# Editing a nanobody against a tRNA 2-thiouridine-synthesizing protein

The target is a tRNA 2-thiouridine-synthesizing protein from *Pseudoalteromonas ulvae*, or possibly one domain of it.

Target sequence: MTLHIISKTSQHVPLDKIKPIVSSNDTVLLIADACYDFARYQQINSQQLLLLAPDATARLSTDDLAQLNTITHSQWVELTLTHQQIISW

Starting nanobody: QVQLVESGGGLVQPGGSLRLSCAASGSISDVIFMGWYRQAPGKQRELVAHIFEDGRIYYADSVKGRFTISRDNAKNTVYLQMNSLKPEDTAVYYCNELREEEDSDDDGPPKLKLSWGQGTQVTVSS

Here is the predicted structure of the unmutated complex.
């Protein structure tokens, strides 16, 4: 089970490179400017898509946030403890 | 392989202060996050404070206003200043960090590694 951390918009990180590497059992976490592109990253077939709450709330409308799963910094640190591998995009 | 060494633990009276240090064997200027967990007897480990590469700092609610995390990149060290200590702060304090793994020279995306120190005991008792 792998944690994929994406920090940039899809213009900087090609979705075609990410999709083949992400397993359906994996977690995808969006931080920083990647939060702007949540809709494109939803195309990834992962077990869950998460957004870092301070980054998401700074970048997204309330309506968009209502449909998304956000986490705290403490939950982010805890995710790193429960995943066997961590990849940064 | 980065090694983390905690120091500064000890016995202190309630209301006292301690400063913990976490010295890394390599540069800390490019770690994703670095900080502190604690584990008290009979309890699950608890996140205390972490500093992130973009400078953001996060504290557990139980320590806000009393603890301060800082880093000194020249010394490759992260500090935890603990003021107004309470008996419930008694725990083993662990430093950890997340950084890019040294063998990520493959064409694939960078792999990250989580590293831990061995812990330092803090005891707050009269």
């Amino acid at each position: 089970m792998t944690l994929h951390i994406i920090s940039k918009t899809s213009q900087h990180v090609p979705l075609d490179k990410i999709k083949p590497i992400v397993s359906s059992n994996d977690t995808v976490l969006l931080i920083a400017d990647a939060c702007y592109d949540f809709a494109r990253y939803q195309q990834i077939n992962s077990q869950q898509l998460l957004l870092l709450a301070p980054d998401a709330t700074a970048r997204l409308s309330t309506d968009d946030l209502a449909q998304l799963n956000t986490i705290t910094h403490s939950q982010w640190v805890e995710l790193t403890l429960t995943h066997q591998q961590i990849i940064s995009w | 392989q980065v090694q983390l060494v905690e120091s500064g633990g000890g016995l202190v009276q309630p209301g006292g202060s301690l400063r913990l240090s976490c010295a890394a064997s390599g540069s800390i200027s490019d770690v994703i996050f670095m900080g502190w967990y604690r584990q008290a007897p009979g309890k699950q480990r608890e996140l205390v404070a972490h500093i992130f590469e973009d400078g953001r700092i996060y504290y557990a609610d139980s320590v806000k206003g009393r603890f301060t995390i800082s880093r000194d990149n020249a010394k490759n060290t992260v500090y935890l200043q603990m003021n107004s200590l309470k008996p419930e702060d008694t725990a083993v304090y662990y430093c950890n960090e997340l950084r890019e793994e040294e063998d990520s020279d493959d064409d694939g995306p960078p792999k990250l590694k989580l590293s831990w120190g061995q812990g330092t005991q803090v005891t707050v008792s009269s």

Every structure and outcome here is a computed prediction, with no binding measurement behind it. Residues are numbered sequentially along each chain, without an antibody numbering scheme.

## The site

In the starting model, the nanobody covers a helix and a strand. Its framework and first two binding loops, CDR1 and CDR2, meet the helical target residues between H73 and L81, while binder R56 forms a salt bridge with target D55. The third loop, CDR3, runs along the target strand from I86 to W89, pairing backbone to backbone.

Each candidate is made from the best design so far, called the template, and compared with it.

## I to F at position 32

With F replacing I32 in CDR1, predicted binding is about the same. Both side chains rest against target W76, so the aromatic ring seems to add little to an existing hydrophobic contact. The template keeps I32.

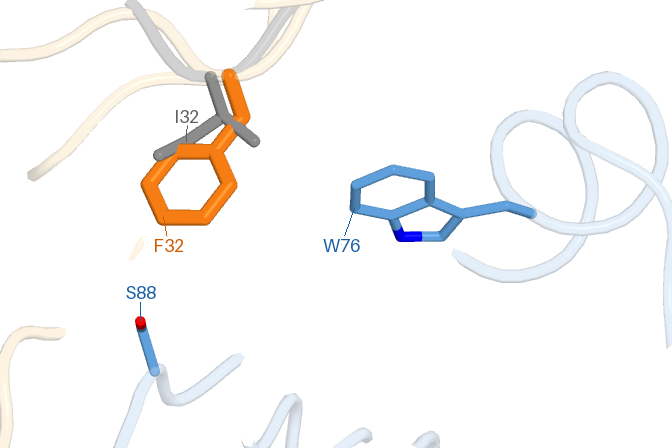
I to F at position 32, with the old side chain in gray, the new one in orange, and target W76 and S88 in blue. Throughout, dashed lines are the polar contacts of just the one model drawn; only those that persist from model to model count as bonds in the text.

## F to Y at position 52 and Y to E at position 58

This candidate, edited twice in CDR2, is predicted to bind far worse. In the template, F52 lies against target H73 and W76, and Y58 grazes target H73. The candidate cannot be placed reliably, so its contacts are unknown. Burying a new hydroxyl or a charge could be costly, but the two edits cannot be judged separately.

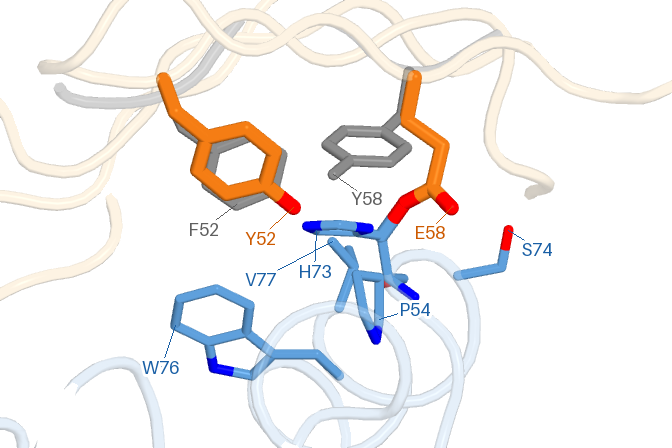
F to Y at position 52 and Y to E at position 58, with target H73, S74, W76 and V77.

## L to D at position 114

Putting D in place of L114 in CDR3 makes predicted binding far worse. The leucine sits against target T80 and L81, whereas the candidate has no dependable pose. A short, charged side chain probably suits this largely nonpolar patch poorly, since it must shed water to fit there.

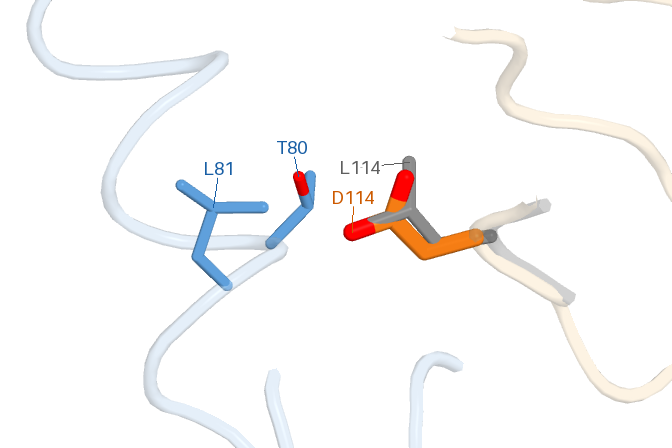
L to D at position 114, laid onto the earlier design's pose, with target T80 and L81.

## P to M at position 109

The candidate with M for P109 in CDR3 is predicted to bind far worse. Proline contacts target I87 and W89 on the strand; with methionine, the arrangement of the complex is uncertain. The longer side chain may not fit, though no modelled contacts confirm this.

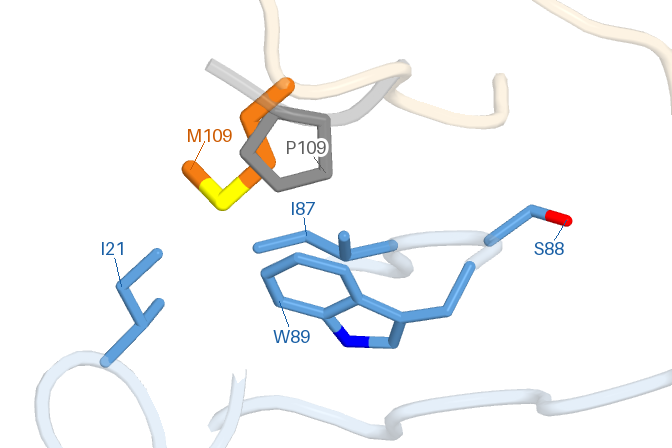
P to M at position 109, with target I21, I87, S88 and W89.

## G to Y at position 108 and P to A at position 110

With these two CDR3 edits, the nanobody is predicted to bind better. G108 has no lasting contact, while Y108 reaches target V13 and W89. A110 retains the backbone hydrogen bond that P110 makes with target S88.

The added aromatic packing is a plausible cause, but removing a proline also changes the loop's freedom, so neither edit takes sole credit. Both enter the template.

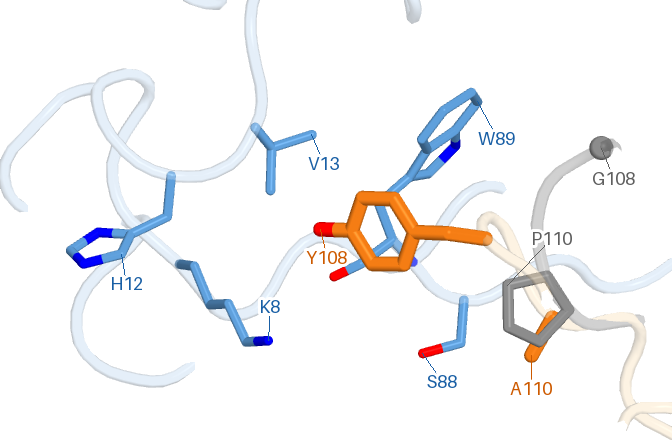
G to Y at position 108 and P to A at position 110, with target H12, V13, S88 and W89.

## Y to H at position 58

Predicted binding is worse when H replaces Y58 in CDR2. In the current template, Y58 leans on target H73 and hydrogen-bonds to it; H58 bonds to target S74 instead. In the framework, Y37 loses its hydrogen bond and packing with target E78, and L47 parts from target V77. This suggests that a local edit can disturb the fit along the helix.

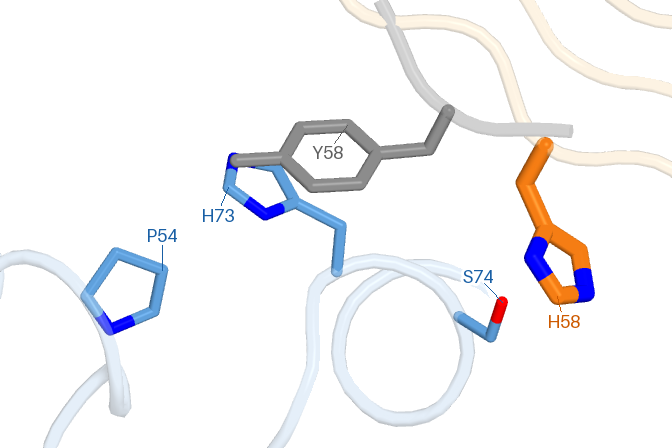
Y to H at position 58, with target P54, H73 and S74.

## Y to F at position 58

Changing Y58 to F leaves predicted binding essentially level. Without the hydroxyl, the hydrogen bond to target H73 disappears and the ring only brushes that residue. The bond therefore appears dispensable. The template stays as it is.

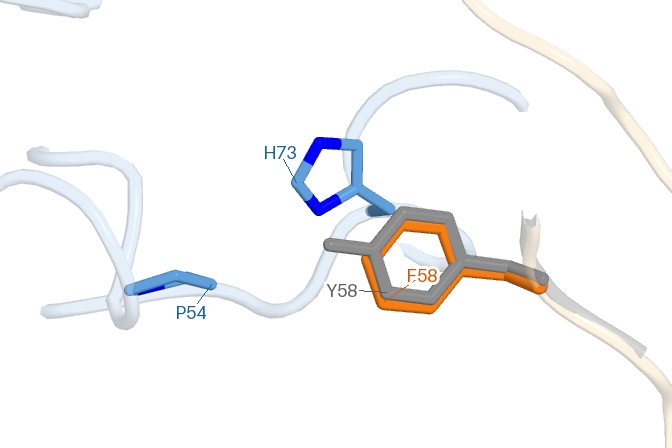
Y to F at position 58, with target P54 and H73.

## F to L at position 33 and Y to I at position 108

Exchanging these CDR1 and CDR3 rings for aliphatic side chains gives far worse predicted binding. F33 covers target V77 and T80, but L33 finds no stable partner. I108 keeps target W89 and loses V13. Binder I32 also leaves target W76, and binder Y37 leaves target E78. Reduced packing at either edited position could be responsible.

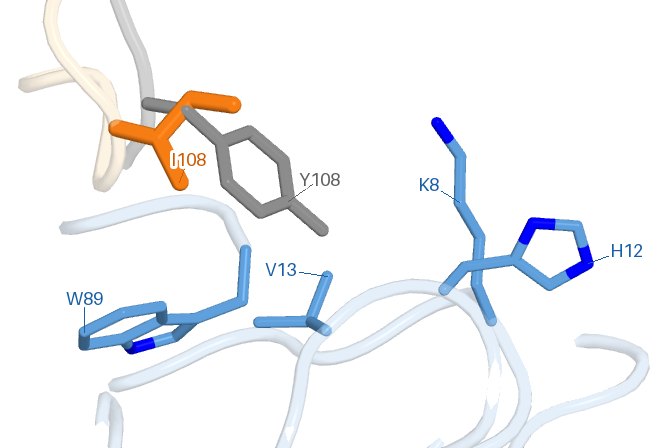
Y to I at position 108, with target K8, H12, V13 and W89.

## F to N at position 52 and L to W at position 114

This CDR2 and CDR3 combination is predicted to bind far worse. F52 spans target H73, W76 and V77, while N52 hardly reaches H73. W114 keeps the leucine's contact with target L81 and adds packing and hydrogen bonds to T80, which binder L98 now also meets.

Against those gains, binder I32 loses target W76 and binder Y37 loses target E78. New hydrogen bonds do not guarantee a better interface, although the blame here cannot be divided.

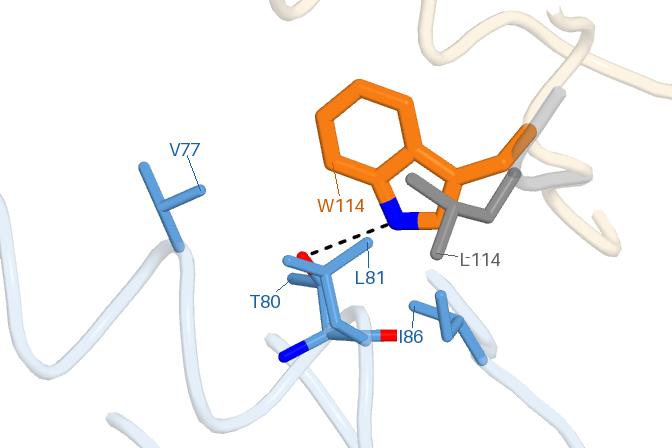
L to W at position 114, with target V77, T80, L81 and I86.

## Y to N at position 58

With N for Y58, the candidate is predicted to bind worse. The tyrosine's hold on target H73 gives way to faint contact with H73 and S74. Binder H50 gains target S74, and binder Y108 gains target K17. However, framework Y37 stops packing against target E78, and framework L47 loses target S74 and V77. As with histidine, the cost may lie in the framework's fit.

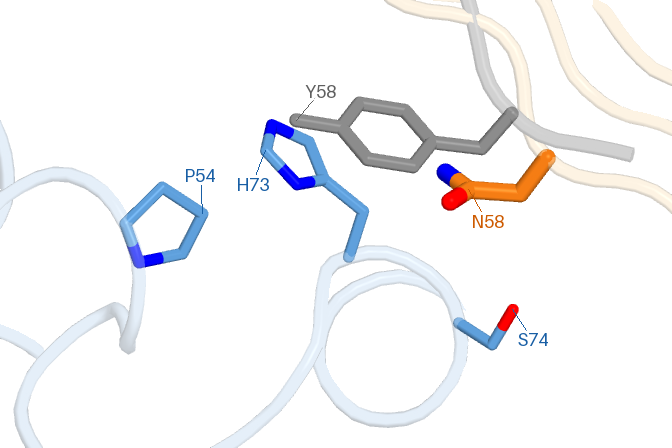
Y to N at position 58, with target P54, H73 and S74.

## Y to S at position 58

S in place of Y58 is predicted to make the nanobody bind better. Like asparagine, serine gives up the bond to target H73 and only skims H73 and S74, so its own contacts do not explain the gain. Unlike asparagine and histidine, it leaves the framework contacts intact, perhaps because it is easily accommodated. S58 joins Y108 and A110 in the template.

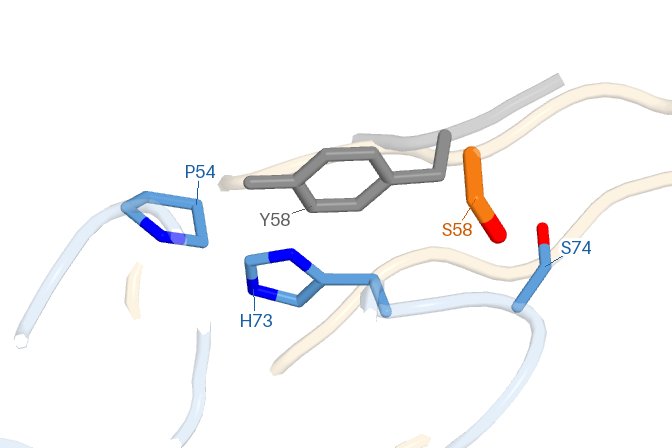
Y to S at position 58, with target P54, H73 and S74.

## H to V at position 50 and Y to F at position 108

Together, these CDR2 and CDR3 edits worsen predicted binding. V50 touches target V77 as H50 does, but F108 fails to hold the tyrosine's contacts with target V13 and W89. Binder S58 gains a hydrogen bond to target S74, while binder R56 loses its bond to target H73. The lost CDR3 packing is a reasonable suspect, though the edit at 50 may contribute.

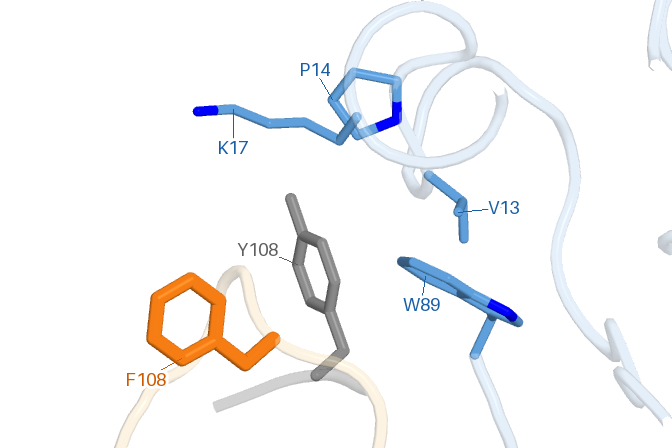
Y to F at position 108, with target V13, P14, K17 and W89.

## F to D at position 33

The nanobody is predicted to bind far worse with D replacing F33 in CDR1. The ring lies over target V77 and T80, and no trustworthy pose emerges without it. A carboxylate is presumably a poor partner for the methyl groups of these helix residues.

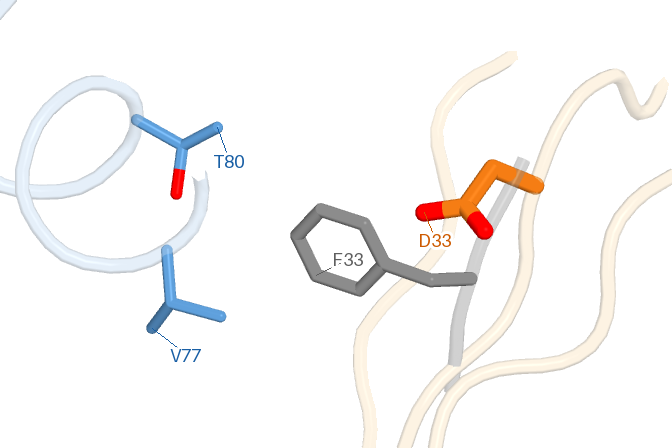
F to D at position 33, with target V77 and T80.

## K to N at position 111 and L to F at position 112

Editing these CDR3 neighbours leads to far worse predicted binding. K111 only grazes target Q85 and I86, whereas L112 pairs its backbone with target I86 and nestles against I86 and S88. The candidate's placement is unresolved. A bulky ring at 112 might upset the strand pairing, but that edit is not tested alone.

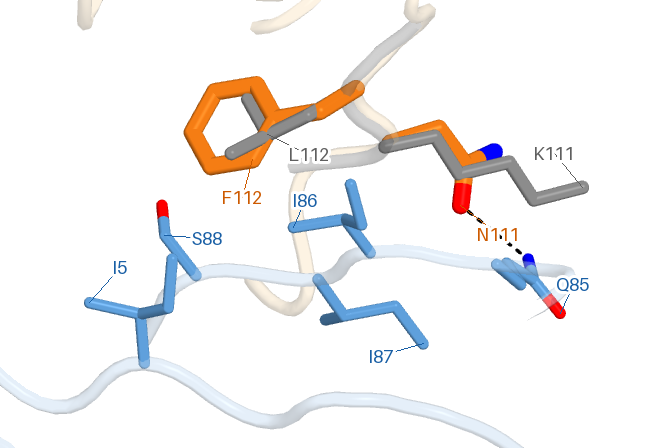
K to N at position 111 and L to F at position 112, with target I5, Q85, I86 and S88.

## F to L at position 52 and L to Y at position 98

This candidate, altered in CDR2 and CDR3, is predicted to bind far worse. In the template, F52 contacts target H73, W76 and V77, and L98 lies just within reach of target T80 and I86. With no reliable model of the new complex, lost packing at 52 cannot be distinguished from crowding at 98.

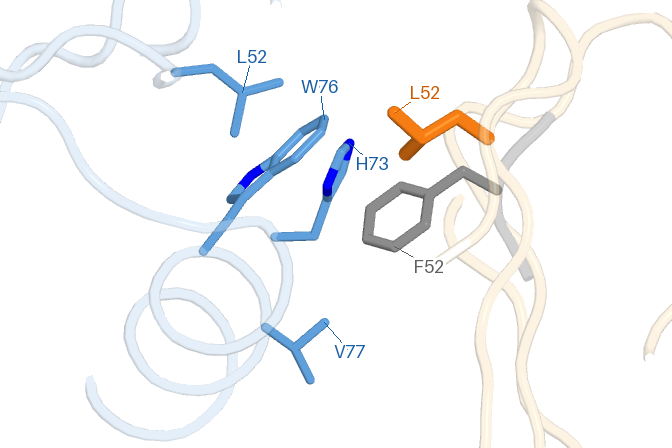
F to L at binder position 52, with target L52, H73, W76 and V77.

## L to F at position 98 and L to K at position 114

Far worse binding is predicted for this CDR3 pair. F98 turns a marginal contact into packing against target I5, T80 and I86. K114 abandons the leucine's partner, target L81, to lie against target T80 and I86 and hydrogen-bond to the backbone of T80 and H83. Binder R56 gains target P54 but loses its bond to H73.

Partly burying a charge may outweigh the new contacts, which would agree with the aspartate result at 114. An effect of F98 remains possible.

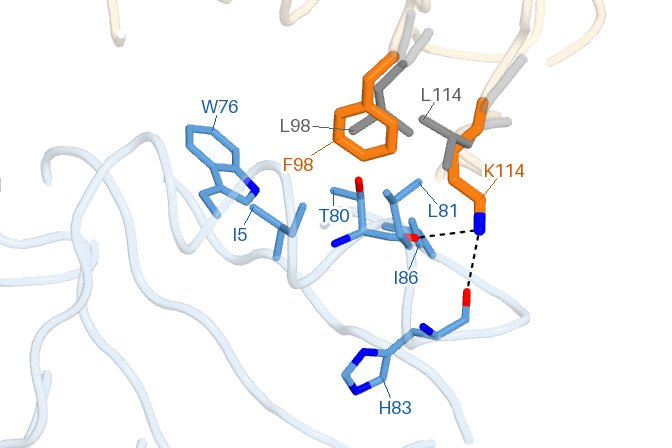
L to F at position 98 and L to K at position 114, with target I5, T80, L81, H83 and I86.

## F to L at position 52

On its own, L for F52 is predicted to bind far worse. The leucine still meets target H73 and W76 but misses V77. Binder H50 gains target H73 and binder L114 gains target T80, yet framework Y37 loses target E78 and L81. Hydrophobicity alone seems insufficient here: the broad, flat ring may help seat the nanobody along the helix.

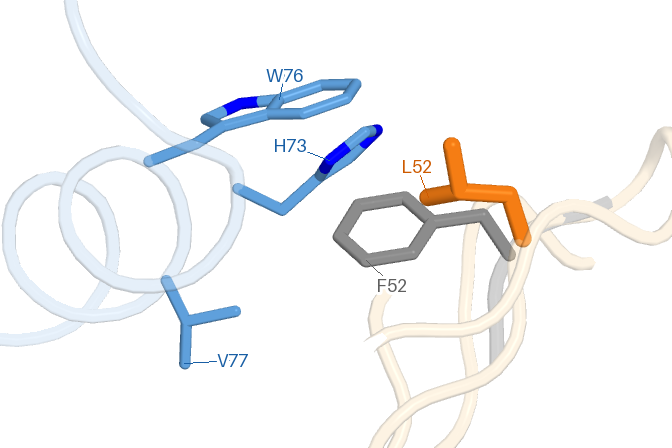
F to L at position 52, with target H73, W76 and V77.

## P to S at position 109

With S replacing P109 in CDR3, the candidate is predicted to bind better. Serine keeps the contact with target W89 and gives up I87, while neighbouring binder Y108 gains target P14. Given the methionine result, simply removing proline is unlikely to be the reason; a small residue may let the loop settle without crowding. S109 is carried forward.

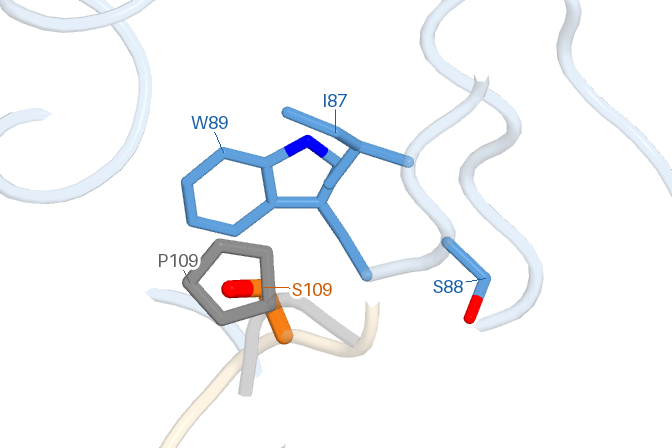
P to S at position 109, with target I87, S88 and W89.

## The final design

The best design carries Y to S at position 58, G to Y at position 108, P to S at position 109 and P to A at position 110. It is predicted to bind far better than the start, and its interface is modelled with confidence.

Final sequence: QVQLVESGGGLVQPGGSLRLSCAASGSISDVIFMGWYRQAPGKQRELVAHIFEDGRISYADSVKGRFTISRDNAKNTVYLQMNSLKPEDTAVYYCNELREEEDSDDDYSAKLKLSWGQGTQVTVSS

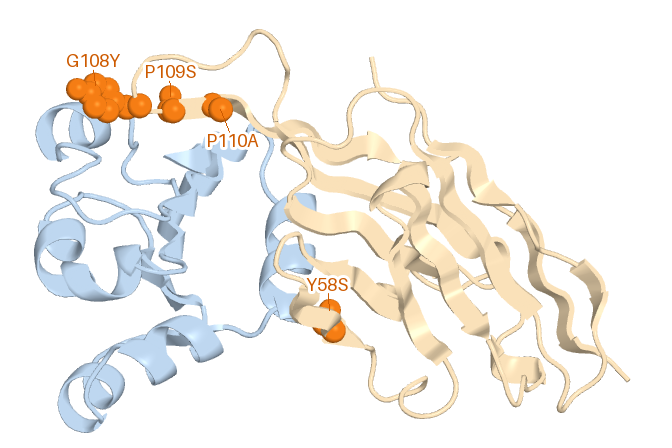
The whole final complex, with the target in pale blue, the binder in pale orange and the side chains that differ from the start as orange spheres.

## What this target wants from a binder

Along the helix, the predictions favor phenylalanine at binder positions 33 and 52, together covering target H73, W76, V77 and T80, and leucine at 114 against target L81. Binder I32, L47, H50 and W116 add packing, and R56 bridges to target D55. The contact between framework Y37 and target E78 looks worth preserving, since it weakens or vanishes in several poorer candidates. At binder position 58, serine does best, and tyrosine and phenylalanine are comparable.

Along the strand, they favor backbone pairing from binder A110 and L112 to target S88 and I86. Beside this, they prefer a small serine at 109 and a tyrosine at 108, introduced together with A110, that reaches target P14, K17 and W89.

The predictions argue against aspartate at binder positions 33 or 114, leucine at 52, methionine at 109, and histidine or asparagine at 58. Larger rings at 98, 112 or 114, lysine at 114 and replacements for Y108 also appear in poorer candidates, but only alongside other edits, so the case against them is less certain.